A binder for this site must cover a greasy patch of prolines, aliphatic side chains and aromatic rings while accommodating the positive and negative charges around it. Burying hydrocarbon is generally favorable, but burying a charge without a partner is costly. The target is a glutaredoxin domain-containing protein from Bacillales, and the binder is a nanobody.

Target sequence: MQKVTLYTQPQCPPCEIVKRFFKANDIQFNEINIKEDLSSQEYMIKTLESYSTPTVLINDQDVVRGYNLEALAEKLNISCD

Starting nanobody: EVQLLESGGGLVQPGGSLRLSCAASGFPFKLYAMSWVRQAPGKGPEWVSGINVFGDETYYADSVKGRFTISRDNSKNTLYLQMNSLRAEDTAVYYCARDSGYGFGGSFDYRGQGTLVTVSS

Folding the sequences together gives this model.
């Protein structure tokens, strides 16, 4: 039901933290490496209006731009214990 | 709202040990990388140690490497600093801080009063 797309690039430490966060919380996601997929890079910049990785698109409508675990937890209903 | 409360400081002789604690509240502690920063009398702040959100990657300033150990307990919202082999130059007020540099020493958000560590013969 929930669709999560994570935009990454090589040499991106906060991208690795977000991936570990998703895996630890059983969040299924598609990873798109913007250095390997230039159409997706253009989409991230021009359509999502995000200029850095990580960027997370949720259900094709909610965008979390940049490194922000708090916003991700909120939008994905992840409990903070 | 956001609170960080440091404790565990005191007077100790050179070669001694202390364990600092930082109780966090008012924010989701487990989502933040954390650091310890110290300020010696008459000096600017000095980053001491940092830890990632998961607690499994730790980082240290060269001046404390091998003597200090940072850790966290996300279930208790608490950050720790175990300080061993203390030296006079470790005398400072120690602050815990949220670390925007993912534990590597970025911008620090200080909220507490700090805890004083005095190392003296």

Structures and outcomes alike are computed rather than measured, with each mutation's effect inferred from a predicted interface. Numbering is sequential along each chain rather than by antibody convention. Every mutation is in the binder and is made on the incumbent, the best design so far.

## Design 1: D56S and Y102N

Binder D56 in CDR2 forms a salt bridge with target R20, and binder Y102 in CDR3 lies against target P14, I17 and Y67. What do D56S and Y102N do together?

Predicted binding is weaker, and the starting design stays. No reliable pose emerges. Losing either the charge pair or the aromatic surface could be responsible.

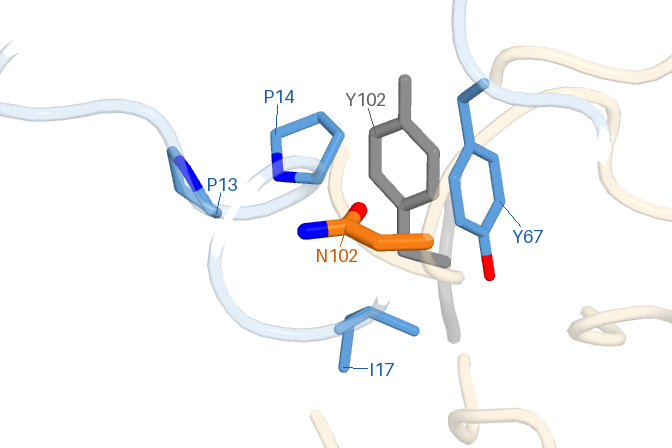
Y102N is shown with target P13, P14, I17 and Y67, with the old side chain gray, the new one orange and target residues blue. Dashes in these pictures mark polar contacts in a single prediction; the text counts only contacts that most of the models share.

## Design 2: N52H

Binder N52 in CDR2 only grazes target R20. How does N52H fare?

It ranks about the same and is not kept. The histidine rests against target I17, a contact that brings no evident benefit here.

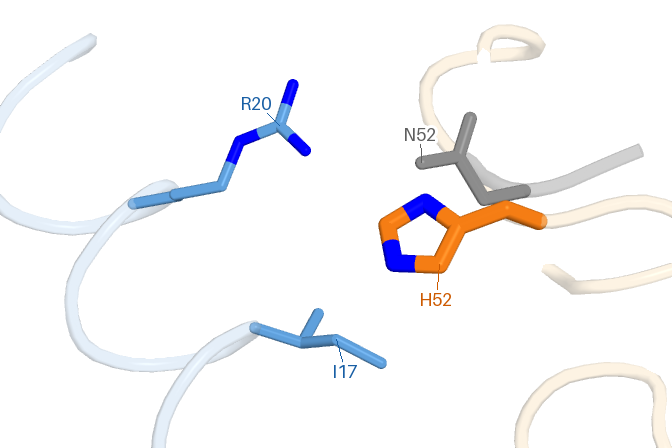
N52H appears beside target I17 and R20.

## Design 3: F54M

Binder F54 in CDR2 nestles against target I17, R20 and F21. What follows from F54M?

The modelled interaction gets weaker, so phenylalanine stays. The binder's placement becomes uncertain. Methionine is also hydrophobic, which suggests that the ring's flat, rigid shape matters.

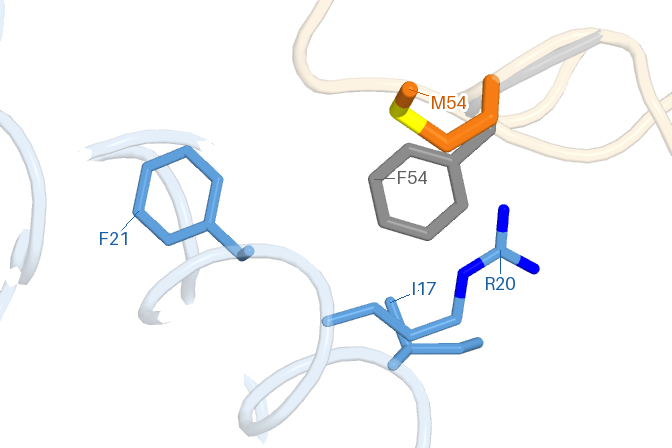
F54M is laid onto the earlier design's pose, near target I17, R20 and F21.

## Design 4: D99Q

Binder D99 in CDR3 has no consistent contact with the target. Does D99Q make a difference?

It is predicted to improve binding and gives a new incumbent. Glutamine makes no lasting contact either, but binder Y102 now reaches target P13. Removing the charge may alter how the loop sits.

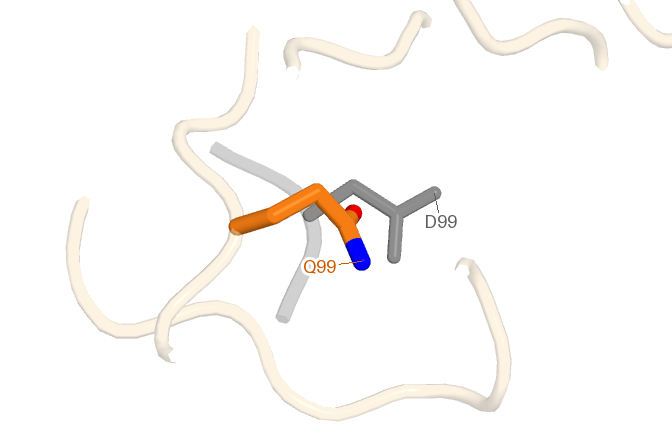
D99Q is shown with no target residue close enough to draw.

## Design 5: E57W and Y102W

Binder E57 in CDR2 lacks a steady partner, while binder Y102 covers target P13, P14 and Y67. What happens with E57W and Y102W?

Predicted binding is essentially unchanged, and neither is kept. Both tryptophans meet target I17, and binder W102 retains the tyrosine's contacts. The added bulk apparently offers little, unless opposing effects cancel.

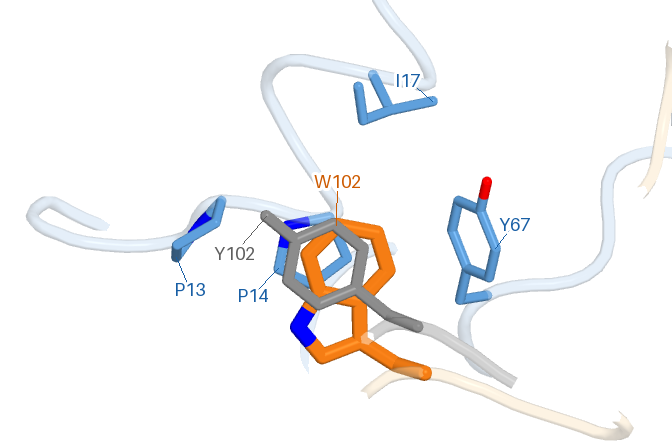
Y102W is drawn with target P13, P14, I17 and Y67.

## Design 6: Y32L

Binder Y32 in CDR1 leans on target E70 and hydrogen-bonds to it. Where does Y32L rank?

It ranks lower and is dropped. The pose is unreliable, but leucine's side chain cannot donate a hydrogen bond, so the target's carboxylate probably loses a partner.

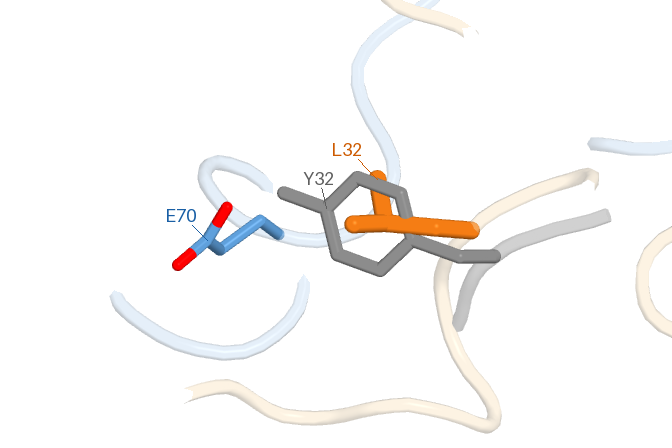
Y32L is shown near target E70.

## Design 7: N52F

Binder N52 still just brushes target R20. What is the effect of N52F?

The result is a predicted loss, and the incumbent stands. The new ring presses on target I17, while binder F54 loses its contact there. The two rings may compete for that surface.

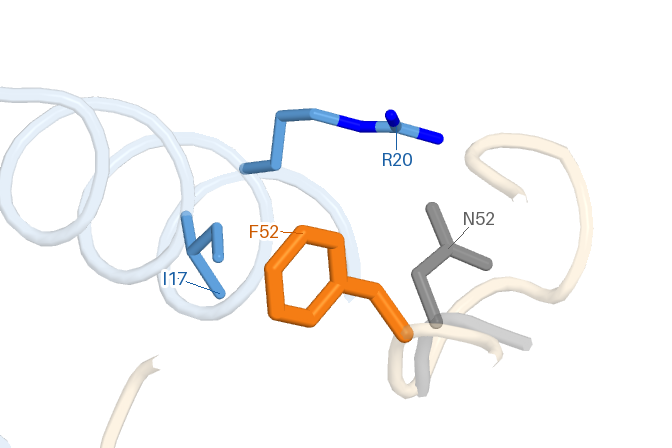
N52F is pictured with target I17 and R20.

## Design 8: N52H

With D99Q in place, how does N52H fare as a replacement for the asparagine that skims target R20?

Predicted binding is stronger, and this design becomes the incumbent. Histidine lightly touches target I17 and Y67, which hardly explains the gain. The contrast with design 2 suggests that its value depends on binder residue 99.

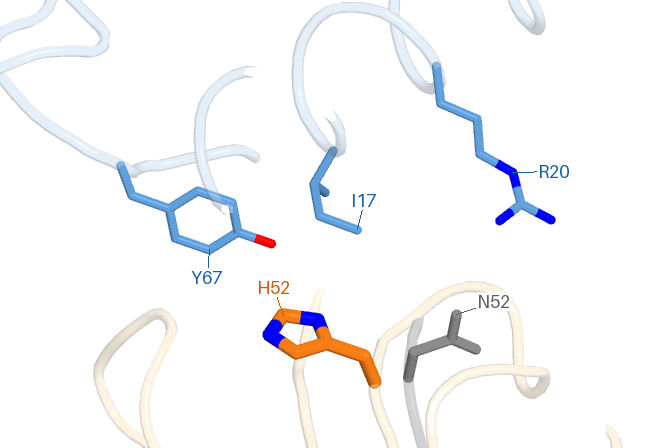
N52H is shown among target I17, R20 and Y67.

## Design 9: P28H and E57D

Binder P28 in CDR1 sits against target E70, and binder E57 now grazes target I17. What comes of P28H with E57D?

The modelled interaction gets stronger, and both are carried forward. Binder H28 lies against target C80 and hydrogen-bonds to target D81, while binder D57 keeps the faint contact. The new bond is a plausible cause, though neither mutation is tested alone.

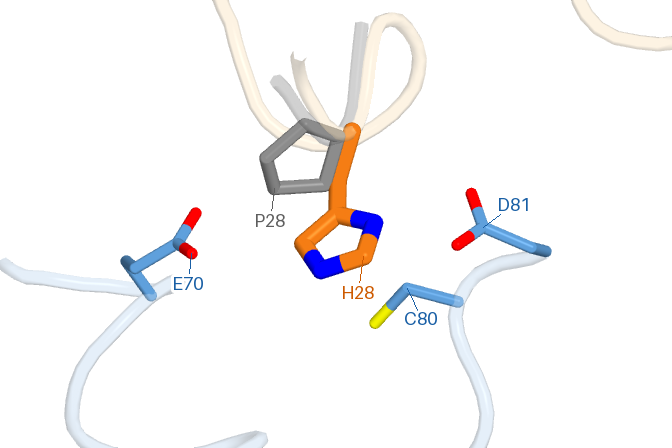
P28H appears with target E70, C80 and D81.

## Design 10: H28Y and H52R

Binder H28 engages target C80 and D81, and binder H52 brushes target I17 and Y67. How do H28Y and H52R compare?

The pair ranks lower, so both histidines remain. Tyrosine keeps the contact with target C80 but loses the hydrogen bond, and arginine grazes only target I17. Either change could account for the decline.

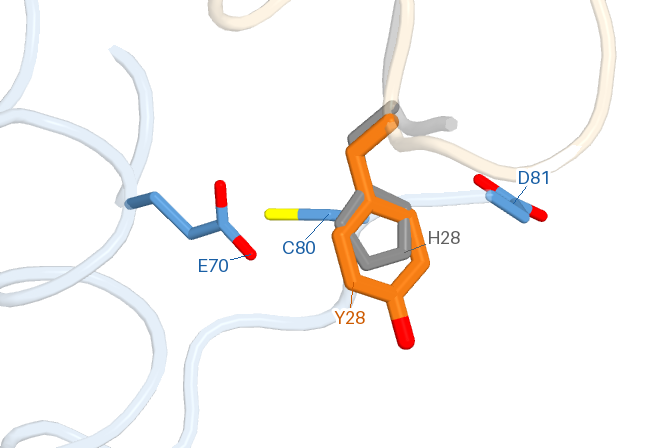
H28Y is drawn beside target E70, C80 and D81.

## Design 11: F54E and D56W

Binder F54 covers target I17, R20 and F21, and binder D56 pairs with that arginine. What if F54E and D56W reverse the order of ring and acid?

Predicted binding is far weaker, and both are discarded. Tryptophan takes over the phenylalanine's contacts, glutamate skims target F21, A24 and N25, and binder D57 picks up the salt bridge to target R20. A ring and a charge pair both survive, so their exact placement seems to matter.

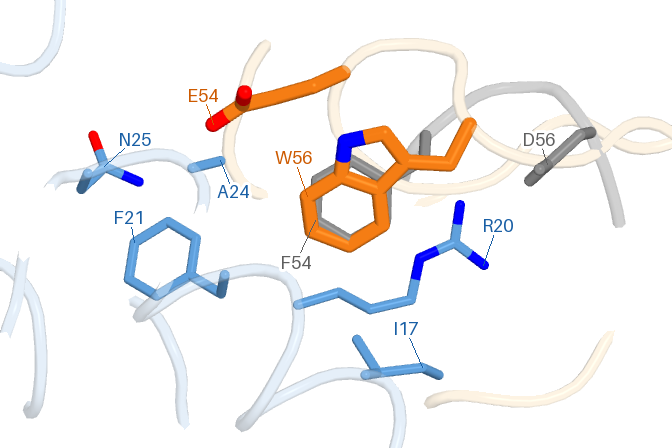
F54E and D56W are shown with target I17, R20, F21, A24 and N25.

## Design 12: H28N and Y102K

Binder H28 meets target C80 and D81, while binder Y102 spans target P13, P14, I17 and Y67. What do H28N and Y102K bring?

They bring a large predicted loss, and the incumbent holds. No dependable pose is found. Asparagine may be too short to replace histidine, and charged lysine may suit the hydrophobic patch poorly.

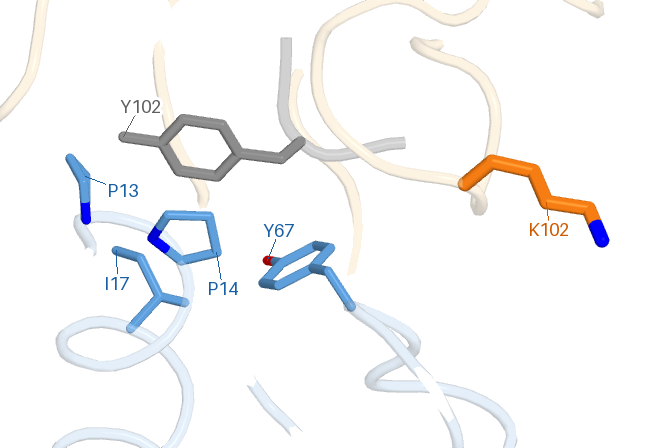
Y102K is laid onto the earlier design's pose, beside target P13, P14, I17 and Y67.

## Design 13: Y32D

Binder Y32 donates a hydrogen bond to target E70. How does the interface respond to Y32D?

The modelled interaction gets much weaker, and tyrosine stays. The geometry is uncertain, but an acid in place of the donor would probably repel the target's glutamate.

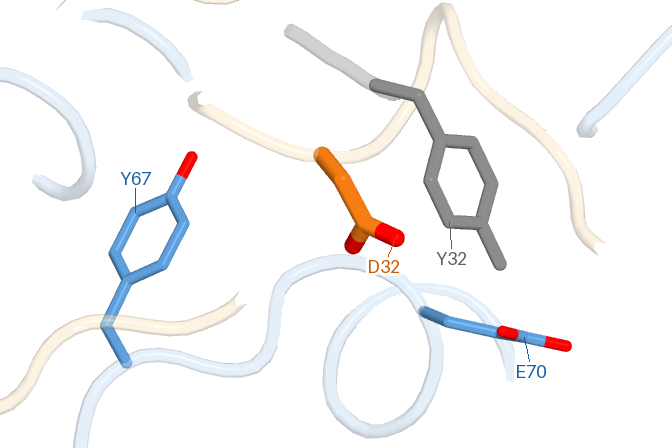
Y32D is pictured near target Y67 and E70.

## Design 14: Y102E

Binder Y102 lies across target P13, P14, I17 and Y67. What does Y102E do by itself?

It is predicted to impair binding severely and is rejected. Glutamate reaches only target P14 and Y67, likely giving up hydrophobic coverage while partly burying a charge.

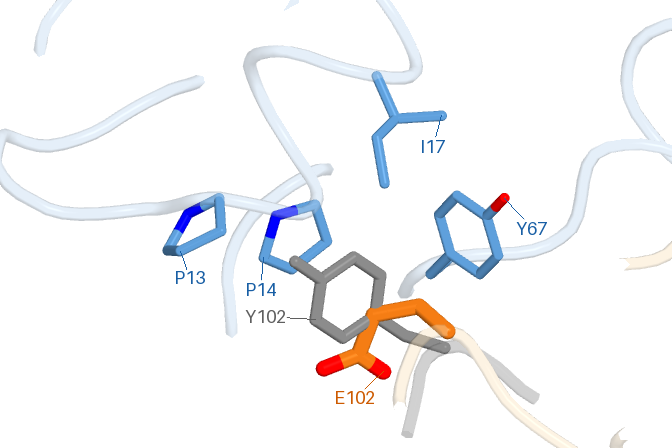
Y102E appears with target P13, P14, I17 and Y67.

## Design 15: H28Q

Binder H28 rests on target C80 and hydrogen-bonds to target D81. Where does H28Q place the design?

It ranks far lower, so histidine is retained. Glutamine still meets target C80, but the bond is gone. Since glutamine can also donate hydrogen bonds, the ring's geometry may be what counts.

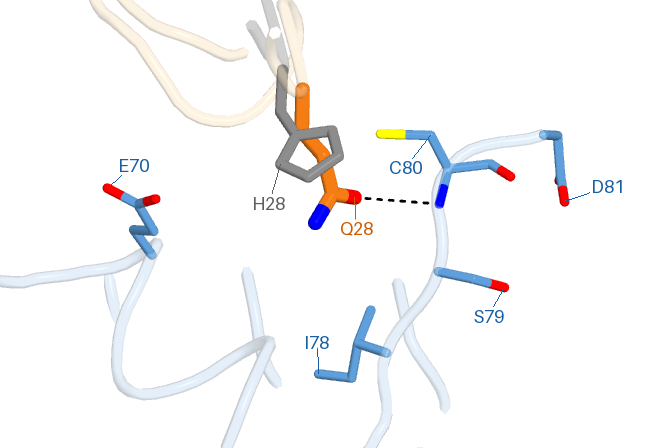
H28Q is shown with target E70, I78, S79, C80 and D81.

## Design 16: H28P and H52D

Binder H28 contacts target C80 and D81, and binder H52 skims target I17 and Y67. What results when H28P restores the original proline alongside H52D?

Predicted binding is much weaker, and neither is adopted. The pose is unresolved. Proline cannot donate histidine's hydrogen bond, and aspartate may bring charge near hydrophobic surface, but their shares cannot be separated.

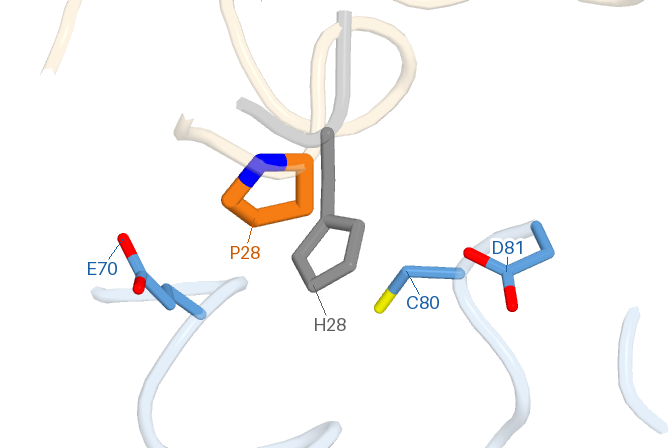
H28P is drawn near target E70, C80 and D81.

## Design 17: D57G

Binder D57 makes only glancing contact with target I17. Does D57G matter?

The predicted loss is large, and aspartate stays. Glycine has no consistent target contact, but so small a change does not explain the result. Its flexibility might unsettle CDR2.

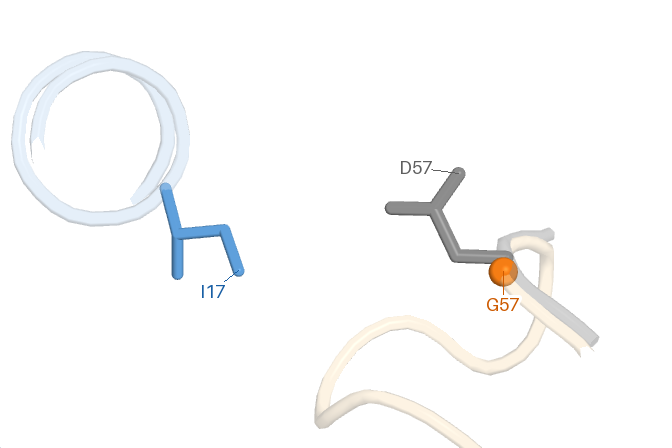
D57G is shown beside target I17.

## What the predictions favor

Design 9 is the best overall, carrying P28H, N52H, E57D and D99Q. It ranks far higher than the starting nanobody, and its interface is predicted with moderate confidence.

Final nanobody: EVQLLESGGGLVQPGGSLRLSCAASGFHFKLYAMSWVRQAPGKGPEWVSGIHVFGDDTYYADSVKGRFTISRDNSKNTLYLQMNSLRAEDTAVYYCARQSGYGFGGSFDYRGQGTLVTVSS

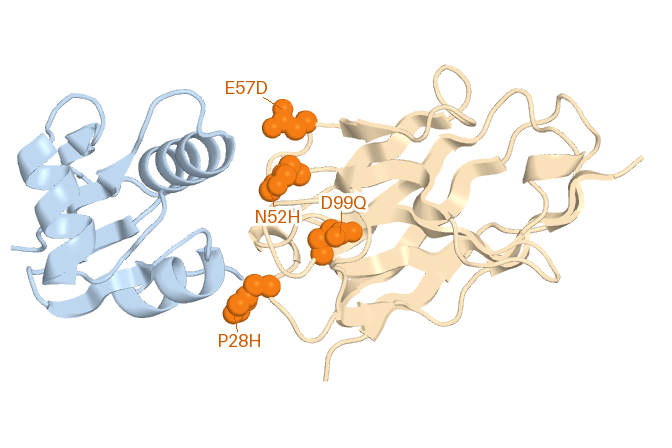
The whole final complex shows the target in pale blue and the binder in pale orange, with side chains that differ from the start as orange spheres.

The predictions favor aromatic rings over the target's hydrophobic surface: binder F54 on target I17, R20 and F21, and binder Y102 on target P13, P14, I17 and Y67, where tryptophan may also be tolerated. Binder K30, L31 and V53 add packing, though no mutation tests them.

Around these rings, the target's charges are matched by polar partners: binder H28 for target D81, binder Y32 for target E70, and binder D56, never changed alone, for target R20. In supporting binder positions, the predictions prefer glutamine at 99, histidine at 52 once that glutamine is present, and aspartate over glycine at 57.

They argue against acids at binder positions 32 and 102, giving up the rings at 28, 32 or 54, phenylalanine at 52, and exchanging the ring and acid at 54 and 56.